Researcher: Which surface does this 64-residue minibinder cover on large ribosomal subunit protein bL25 from Buchnera aphidicola subsp. Acyrthosiphon pisum?

Target: MLTLQAETRKEKGTGFSRRLRIHNKFPAVLYGVKKTEILLILDHNTTFNLQKKIEFYKENLLLCVQDKKYKVKVQAIQRHSFKSKLLHIDFLYVE

Starting binder: QSEREHLERFYRIDYRQYRENIRILKRALQQGGLSEEEIQTLIENIQQLYELMKQLAREIRKYQ

Backbone model:
Amino acid sequence: MLTLQAETRKEKGTGFSRRLRIHNKFPAVLYGVKKTEILLILDHNTTFNLQKKIEFYKENLLLCVQDKKYKVKVQAIQRHSFKSKLLHIDFLYVE
Amino acid sequence: QSEREHLERFYRIDYRQYRENIRILKRALQQGGLSEEEIQTLIENIQQLYELMKQLAREIRKYQ
């Protein structure tokens, strides 16, 4: 099972997202039906290498947020066309 | 069924991005606007999408 480390965030918007990308980070979100929405920050280069793999999309992922672990699936991904950058990822709770 | 639909959704996402990236490449080659490095990255991103689409298609067929 692929594992991702993430931080929580409260900040939103395009200005914040641009600042994250300068520091090799990018925004994500975790949501689900009747589940608490969690706003996230991911490391860019680590995630970029993982998302090239079919397992990233086919299998459940372990999302580690501080001391908590969530089983998730990737729900959506936004990529830059002509830069090697991830813009945003949506994760969905599995359990 | 739910897992097949999940993979099909990603196939459609990647296919749309693949088509858009090809359109951007054609425009850049005809009209400019991208550096040589940006064009190389665009080509690499197109290739990565194509490979992922092939793998997704294989996985989707297993549910047939």
């Amino acid at each position: 099972m692929l594992t991702l480390q993430a931080e929580t965030r409260k900040e939103k918007g395009t200005g914040f997202s641009r600042r994250l990308r300068i520091h090799n980070k990018f925004p994500a979100v975790l949501y689900g039906v009747k589940k608490t929405e969690i706003l996230l920050i991911l490391d860019h280069n680590t995630t970029f290498n993982l998302q090239k793999k079919i397992e990233f999309y086919k299998e459940n992922l372990l999302l580690c947020v501080q001391d908590k672990k969530y089983k998730v699936k990737v729900q959506a991904i936004q990529r830059h066309s002509f830069k090697s950058k991830l813009l945003h990822i949506d994760f969905l709770y599995v359990e | 069924q739910s897992e097949r639909e999940h993979l099909e959704r990603f196939y459609r996402i990647d296919y749309r991005q693949y088509r858009e990236n090809i359109r951007i490449l054609k425009r850049a080659l005809q009209q400019g606007g991208l550096s040589e490095e940006e064009i190389q990255t665009l080509i690499e991103n197109i290739q990565q999408l194509y490979e992922l689409m092939k793998q997704l298609a294989r996985e989707i067929r297993k549910y047939q």

Modeller: Its two helices cover a helical patch around target Ile54, Tyr57 and Lys58, strand residues from Lys73 to Arg79, and a loop bearing Ser81 and Phe82. Every structure and binding outcome here comes from computation, not measurement.

Researcher: What does p.His6Met do in the binder's first helix?

Modeller: The mutant ranks far lower, so the starting design remains the reference, our best so far. His6 hydrogen-bonds to the backbone of target Tyr57 and Val74 and rests against Lys73. With methionine, the binder cannot be placed reliably, plausibly because that side chain cannot donate such bonds.

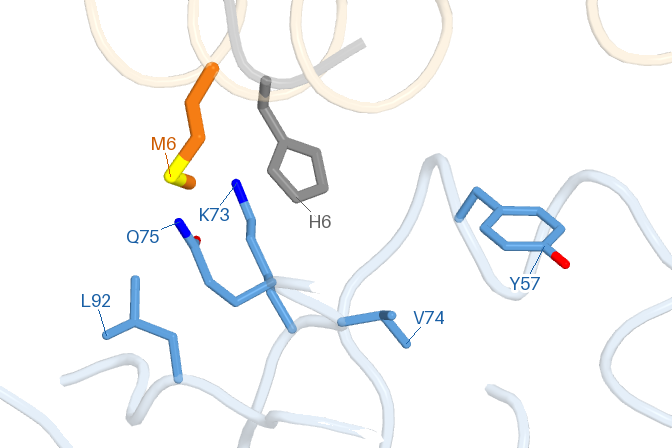
The p.His6Met site, with the old side chain gray, the new one orange, and target residues including Tyr57, Lys73 and Val74 blue. The close-ups each come from a single predicted structure, whose polar contacts are dashed; the discussion ignores those that don't recur across predictions.

Researcher: And p.Gln17Asp, further along that helix?

Modeller: It is predicted to improve binding and becomes the reference. A hydrogen bond to target Ser81 gives way to a salt bridge with Arg79, suggesting that negative charge suits the surroundings of this arginine.

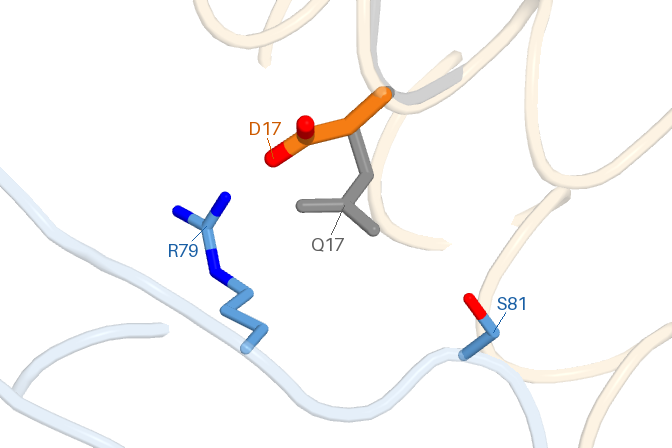
The p.Gln17Asp site beside target Arg79 and Ser81.

Researcher: What about p.Phe10Leu with p.Gln55Met, one in each helix?

Modeller: This mutant ranks higher, and both mutations carry forward. Phe10 touches target Tyr57, Val74, Gln75 and Ala76, whereas the smaller leucine keeps only Tyr57. Met55 meets target Ile54 as glutamine does, perhaps as a better hydrophobic match. Binder Ile13 gains contact with target Ala76, and binder Glu59 with Ile54, although Asp17 loses its salt bridge. Neither mutation can be credited alone.

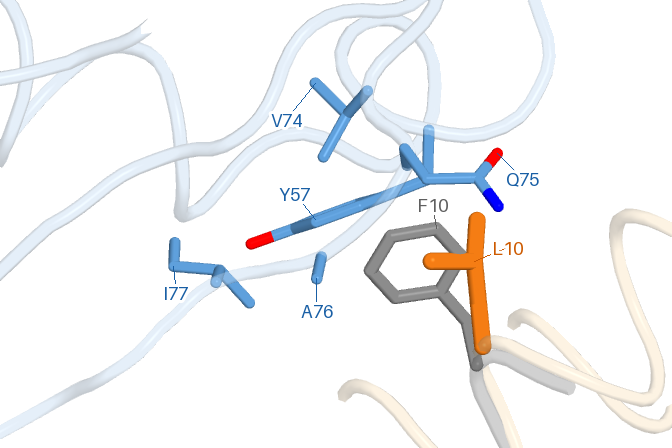
The p.Phe10Leu site with target Tyr57 and Val74 through Ile77.

Researcher: How does p.Ile24Gln fare alongside p.Glu59Thr?

Modeller: The pair is expected to reduce affinity sharply and is dropped. Gln24 hydrogen-bonds to target Ser81, which isoleucine only grazes, but binder Asn21 loses its own bond there. In the second helix, Thr59 still touches target Lys58 but gives up the salt bridge and the Ile54 contact. Binder Leu7 also leaves Lys58, and Arg9 loses its bond to the target Gln75 backbone. The new bond apparently cannot offset these losses.

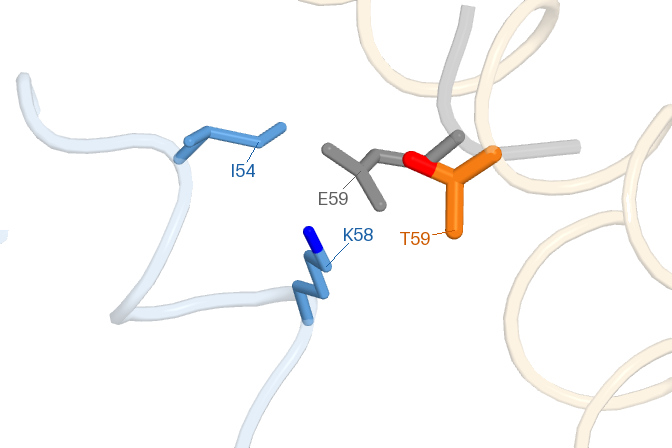
The p.Glu59Thr site near target Ile54 and Lys58.

Researcher: And p.Leu49Thr with p.Glu59Lys, both in the second helix?

Modeller: That ranks far lower, leaving the reference unchanged. No dependable bound arrangement emerges. Lysine replaces the salt-bridge partner of target Lys58 with a like charge, which may repel it. Leu49 only brushes target Arg79, but threonine there could weaken the binder's helix.

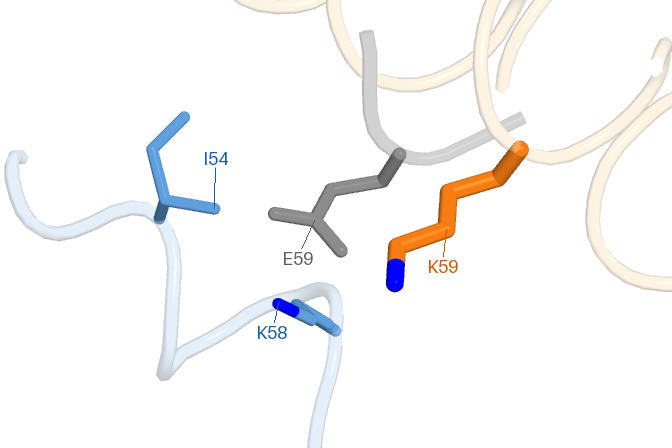
The p.Glu59Lys site near target Ile54 and Lys58.

Researcher: What happens with p.Asn21Asp and p.Met55Gln?

Modeller: The mutant is predicted to bind much more weakly and is set aside. Its placement is uncertain, so only the old contacts offer clues. Asn21 hydrogen-bonds to target Ser81, and aspartate lacks its donor group. Met55 lies against target Ile54, but the starting design accommodates glutamine there, making Asp21 the likelier, though unproven, cause.

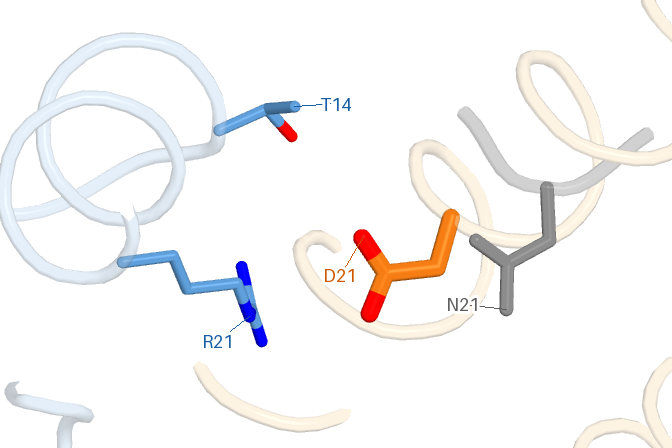
The p.Asn21Asp site, with the old binder overlaid on the new pose, near target Thr14 and Arg21.

Researcher: How about p.His6Asp with p.Glu38Tyr?

Modeller: Together they are predicted to impair binding severely, so neither stays. Again the complex has no trustworthy geometry. Aspartate cannot donate the hydrogen bond that His6 makes to the target Val74 backbone, while tyrosine adds bulk where Glu38, in the second helix, meets target Phe82. Either could contribute.

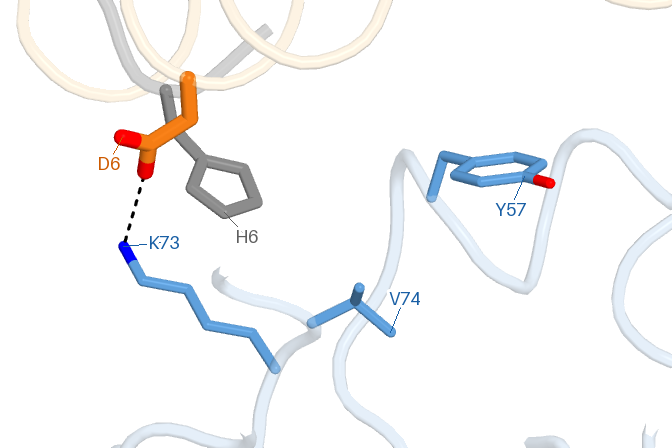
The p.His6Asp site with target Tyr57, Lys73 and Val74.

Researcher: And p.His6Arg with p.Asn21Ala?

Modeller: This ranks about level with the reference, which stays. Arg6 bonds to the backbone of target Tyr57 and Val74 despite the nearby positive Lys73, supporting the idea that this position needs a donor. Ala21 loses the bond to target Ser81. Elsewhere, binder Asp17 regains target Arg79 and binder Ile24 settles against Ser81, while Arg9 loses its bonds to target Gln75. Gains and losses may cancel.

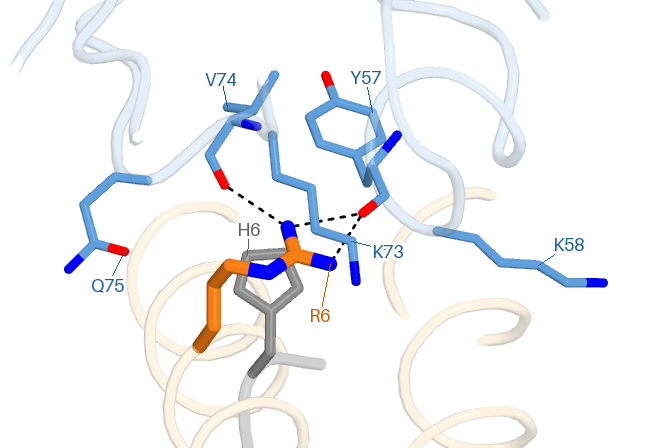
The p.His6Arg site among target residues including Tyr57, Lys73 and Val74.

Researcher: What does p.Leu34Asn do in the loop between the binder's helices?

Modeller: It is expected to reduce affinity and is not kept. Both side chains touch target Phe82, but a polar amide probably suits that aromatic ring less well than leucine does. Binder Ile24 gains contact with Phe82, while Asn21 loses its packing against target Ser81.

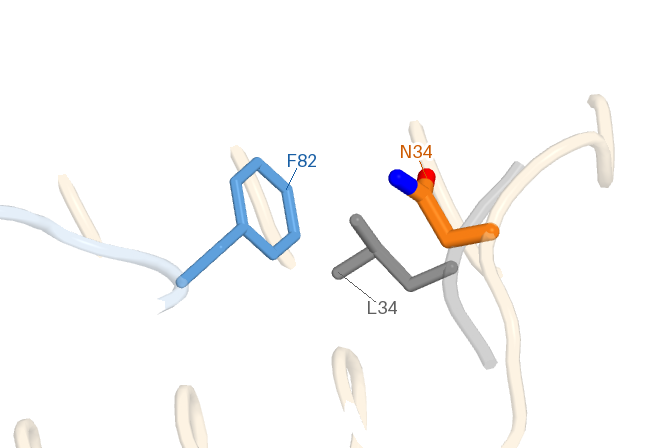
The p.Leu34Asn site beside target Phe82.

Researcher: What about p.Arg9Asn plus p.Leu52Val?

Modeller: The mutant ranks lower, so the reference holds. Arg9 hydrogen-bonds to both the backbone and side chain of target Gln75, which asparagine scarcely reaches. In the second helix, Val52 keeps target Tyr57 but loses target Lys52, and binder Leu56 and Glu59 come away from target Ile54. Shorter reach at either position may be responsible.

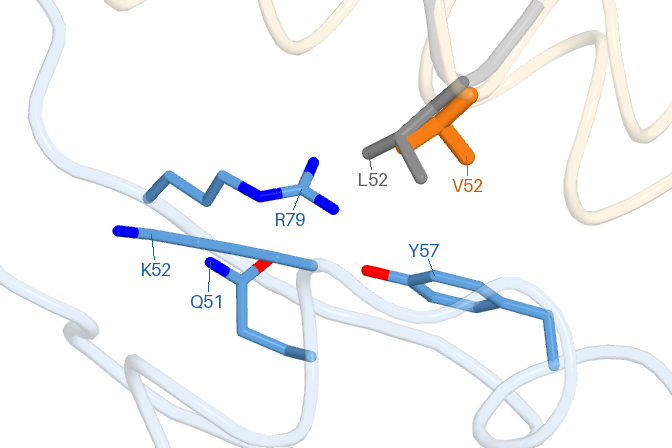
The p.Leu52Val site with target Gln51, Lys52, Tyr57 and Arg79.

Researcher: And p.Asp14Gln with p.Ile24Thr, in the first helix?

Modeller: They are predicted to impair binding slightly and are left behind. The salt bridge from Asp14 to target Arg79 becomes a hydrogen bond, and Thr24 loses isoleucine's faint contact with Ser81. Binder Arg9 and Asn21 also lose their hydrogen bonds. Keeping a polar link to Arg79 may limit the cost.

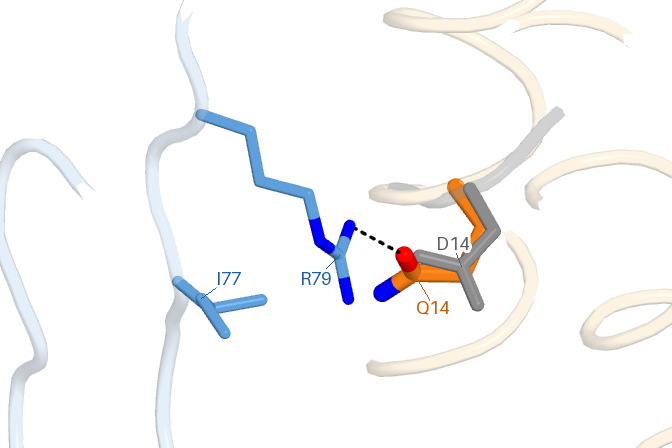
The p.Asp14Gln site beside target Ile77 and Arg79.

Researcher: How do p.Glu3Trp and p.Leu10Met fare?

Modeller: This mutant ranks slightly higher and becomes the reference. Near the binder's N-terminus, Glu3 hardly meets target Lys58, whereas tryptophan spreads over target Lys58, Glu59, Asn60 and Lys73. Met10 keeps target Tyr57 and adds Val74 and Gln75, though binder Arg9 loses its bond to the Gln75 side chain. Broader packing at either site could explain the small gain.

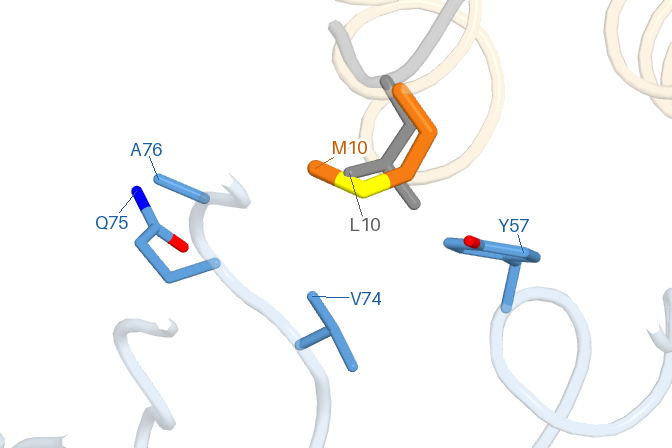
The p.Leu10Met site with target Tyr57, Val74, Gln75 and Ala76.

Researcher: What does p.Trp3Val do alone?

Modeller: The mutant is predicted to bind more weakly, so Trp3 stays. Valine merely skims target Lys58 and loses the rest of the ring's contacts. Binder Met10 also loses target Val74, and Leu56 loses Ile54. Despite some new contacts elsewhere, valine seems too short to replace tryptophan in this setting.

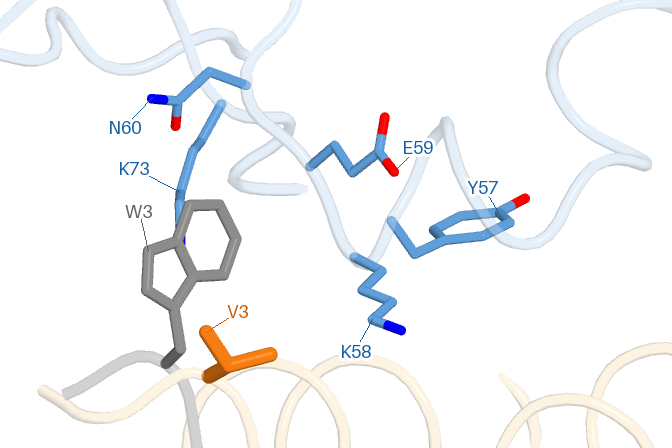
The p.Trp3Val site with target Tyr57 through Asn60 and Lys73.

Researcher: And p.Trp3Gln with p.Leu34Met?

Modeller: Predicted binding is essentially unchanged, and the reference stands. Gln3 trades ring packing for hydrogen bonds to target Lys73 and the Lys58 backbone, while Met34 keeps a hydrophobic contact with target Phe82. Polar bonds may therefore substitute for packing at position 3.

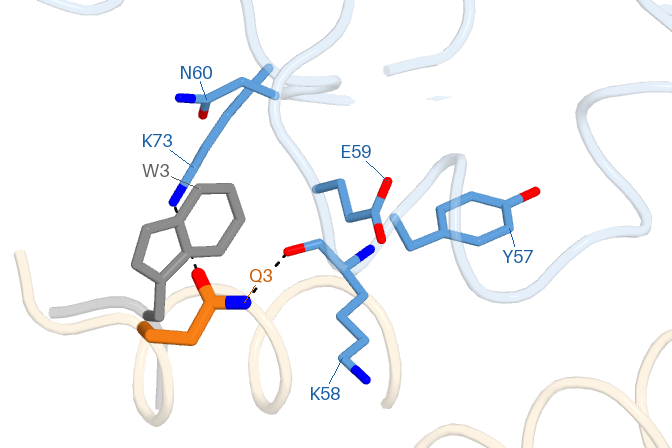
The p.Trp3Gln site with target Tyr57 through Asn60 and Lys73.

Researcher: What about p.Leu7Asp with p.Met10Phe?

Modeller: The pair is expected to reduce affinity greatly and is discarded. The prediction gives no reliable docking. In the reference, Leu7 lies against target Lys58, and Met10 against Tyr57, Val74 and Gln75. Since the starting design accommodates Phe10, a charge replacing leucine is the likelier problem, though it is not isolated.

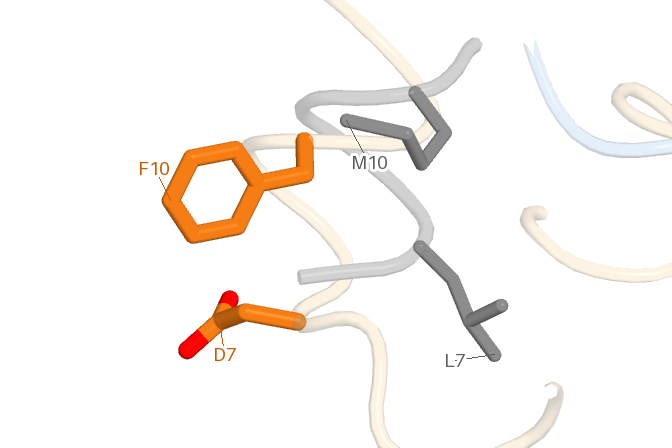
The p.Met10Phe and p.Leu7Asp sites, with the old binder overlaid on the new pose.

Researcher: And p.Trp3Val together with p.His6Arg?

Modeller: It ranks about the same, so the reference is retained. Val3 again gives up tryptophan's packing. Arg6 bonds to the backbone of target Lys58 instead of Tyr57 and Val74, and still touches Lys73. Because valine alone ranks lower, arginine appears to compensate, though the contacts do not clearly show how.

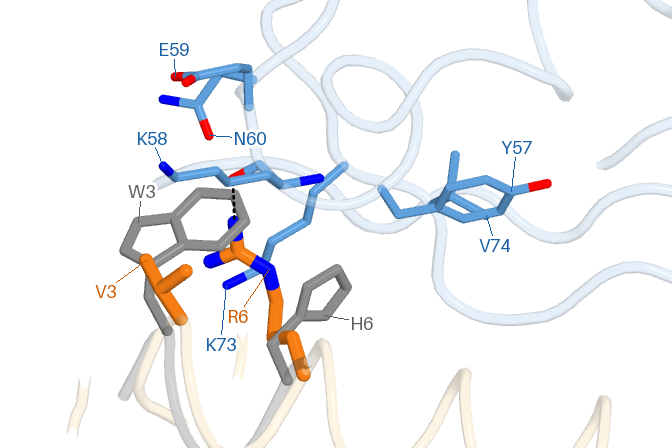
The p.His6Arg and p.Trp3Val sites with target Tyr57 through Asn60, Lys73 and Val74.

Researcher: Which design is best overall?

Modeller: The one carrying p.Glu3Trp, p.Phe10Met, p.Gln17Asp and p.Gln55Met. It ranks far higher than the start, with a confidently predicted interface.

Its sequence: QSWREHLERMYRIDYRDYRENIRILKRALQQGGLSEEEIQTLIENIQQLYELMKMLAREIRKYQ

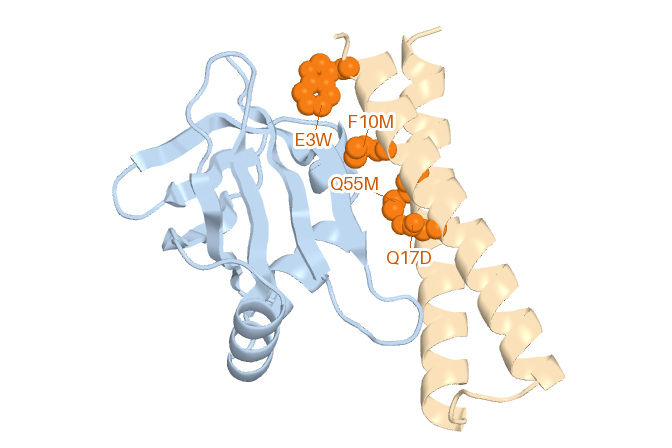
The whole final complex, with the target pale blue, the binder pale orange, and side chains that differ from the start as orange spheres.

Researcher: What does this target want from a binder?

Modeller: The predictions favor hydrogen-bond donors facing the target's exposed backbone: histidine or arginine at binder position 6, and probably Arg9 beside target Gln75. Binder Asn45 bonds to the target loop's backbone too, but is never varied. They also favor acidic residues at binder positions 14 and 17 near target Arg79, although Asp17's bridge does not persist, and at 59 beside target Lys58.

Hydrophobic packing surrounds these contacts, with binder Leu7 on target Lys58, Met10 and Leu52 on Tyr57, Met55 and Leu56 on Ile54, and leucine or methionine at 34 on Phe82. Position 3 seems to benefit from the reach of tryptophan or glutamine, unless Arg6 compensates.

The predictions argue most directly against binder Met6 and Asn34. From paired mutations, and so with less certainty, they also discourage aspartate at 6, 7 or 21, shorter side chains at 9 and 52, and removing or reversing the charge at 59.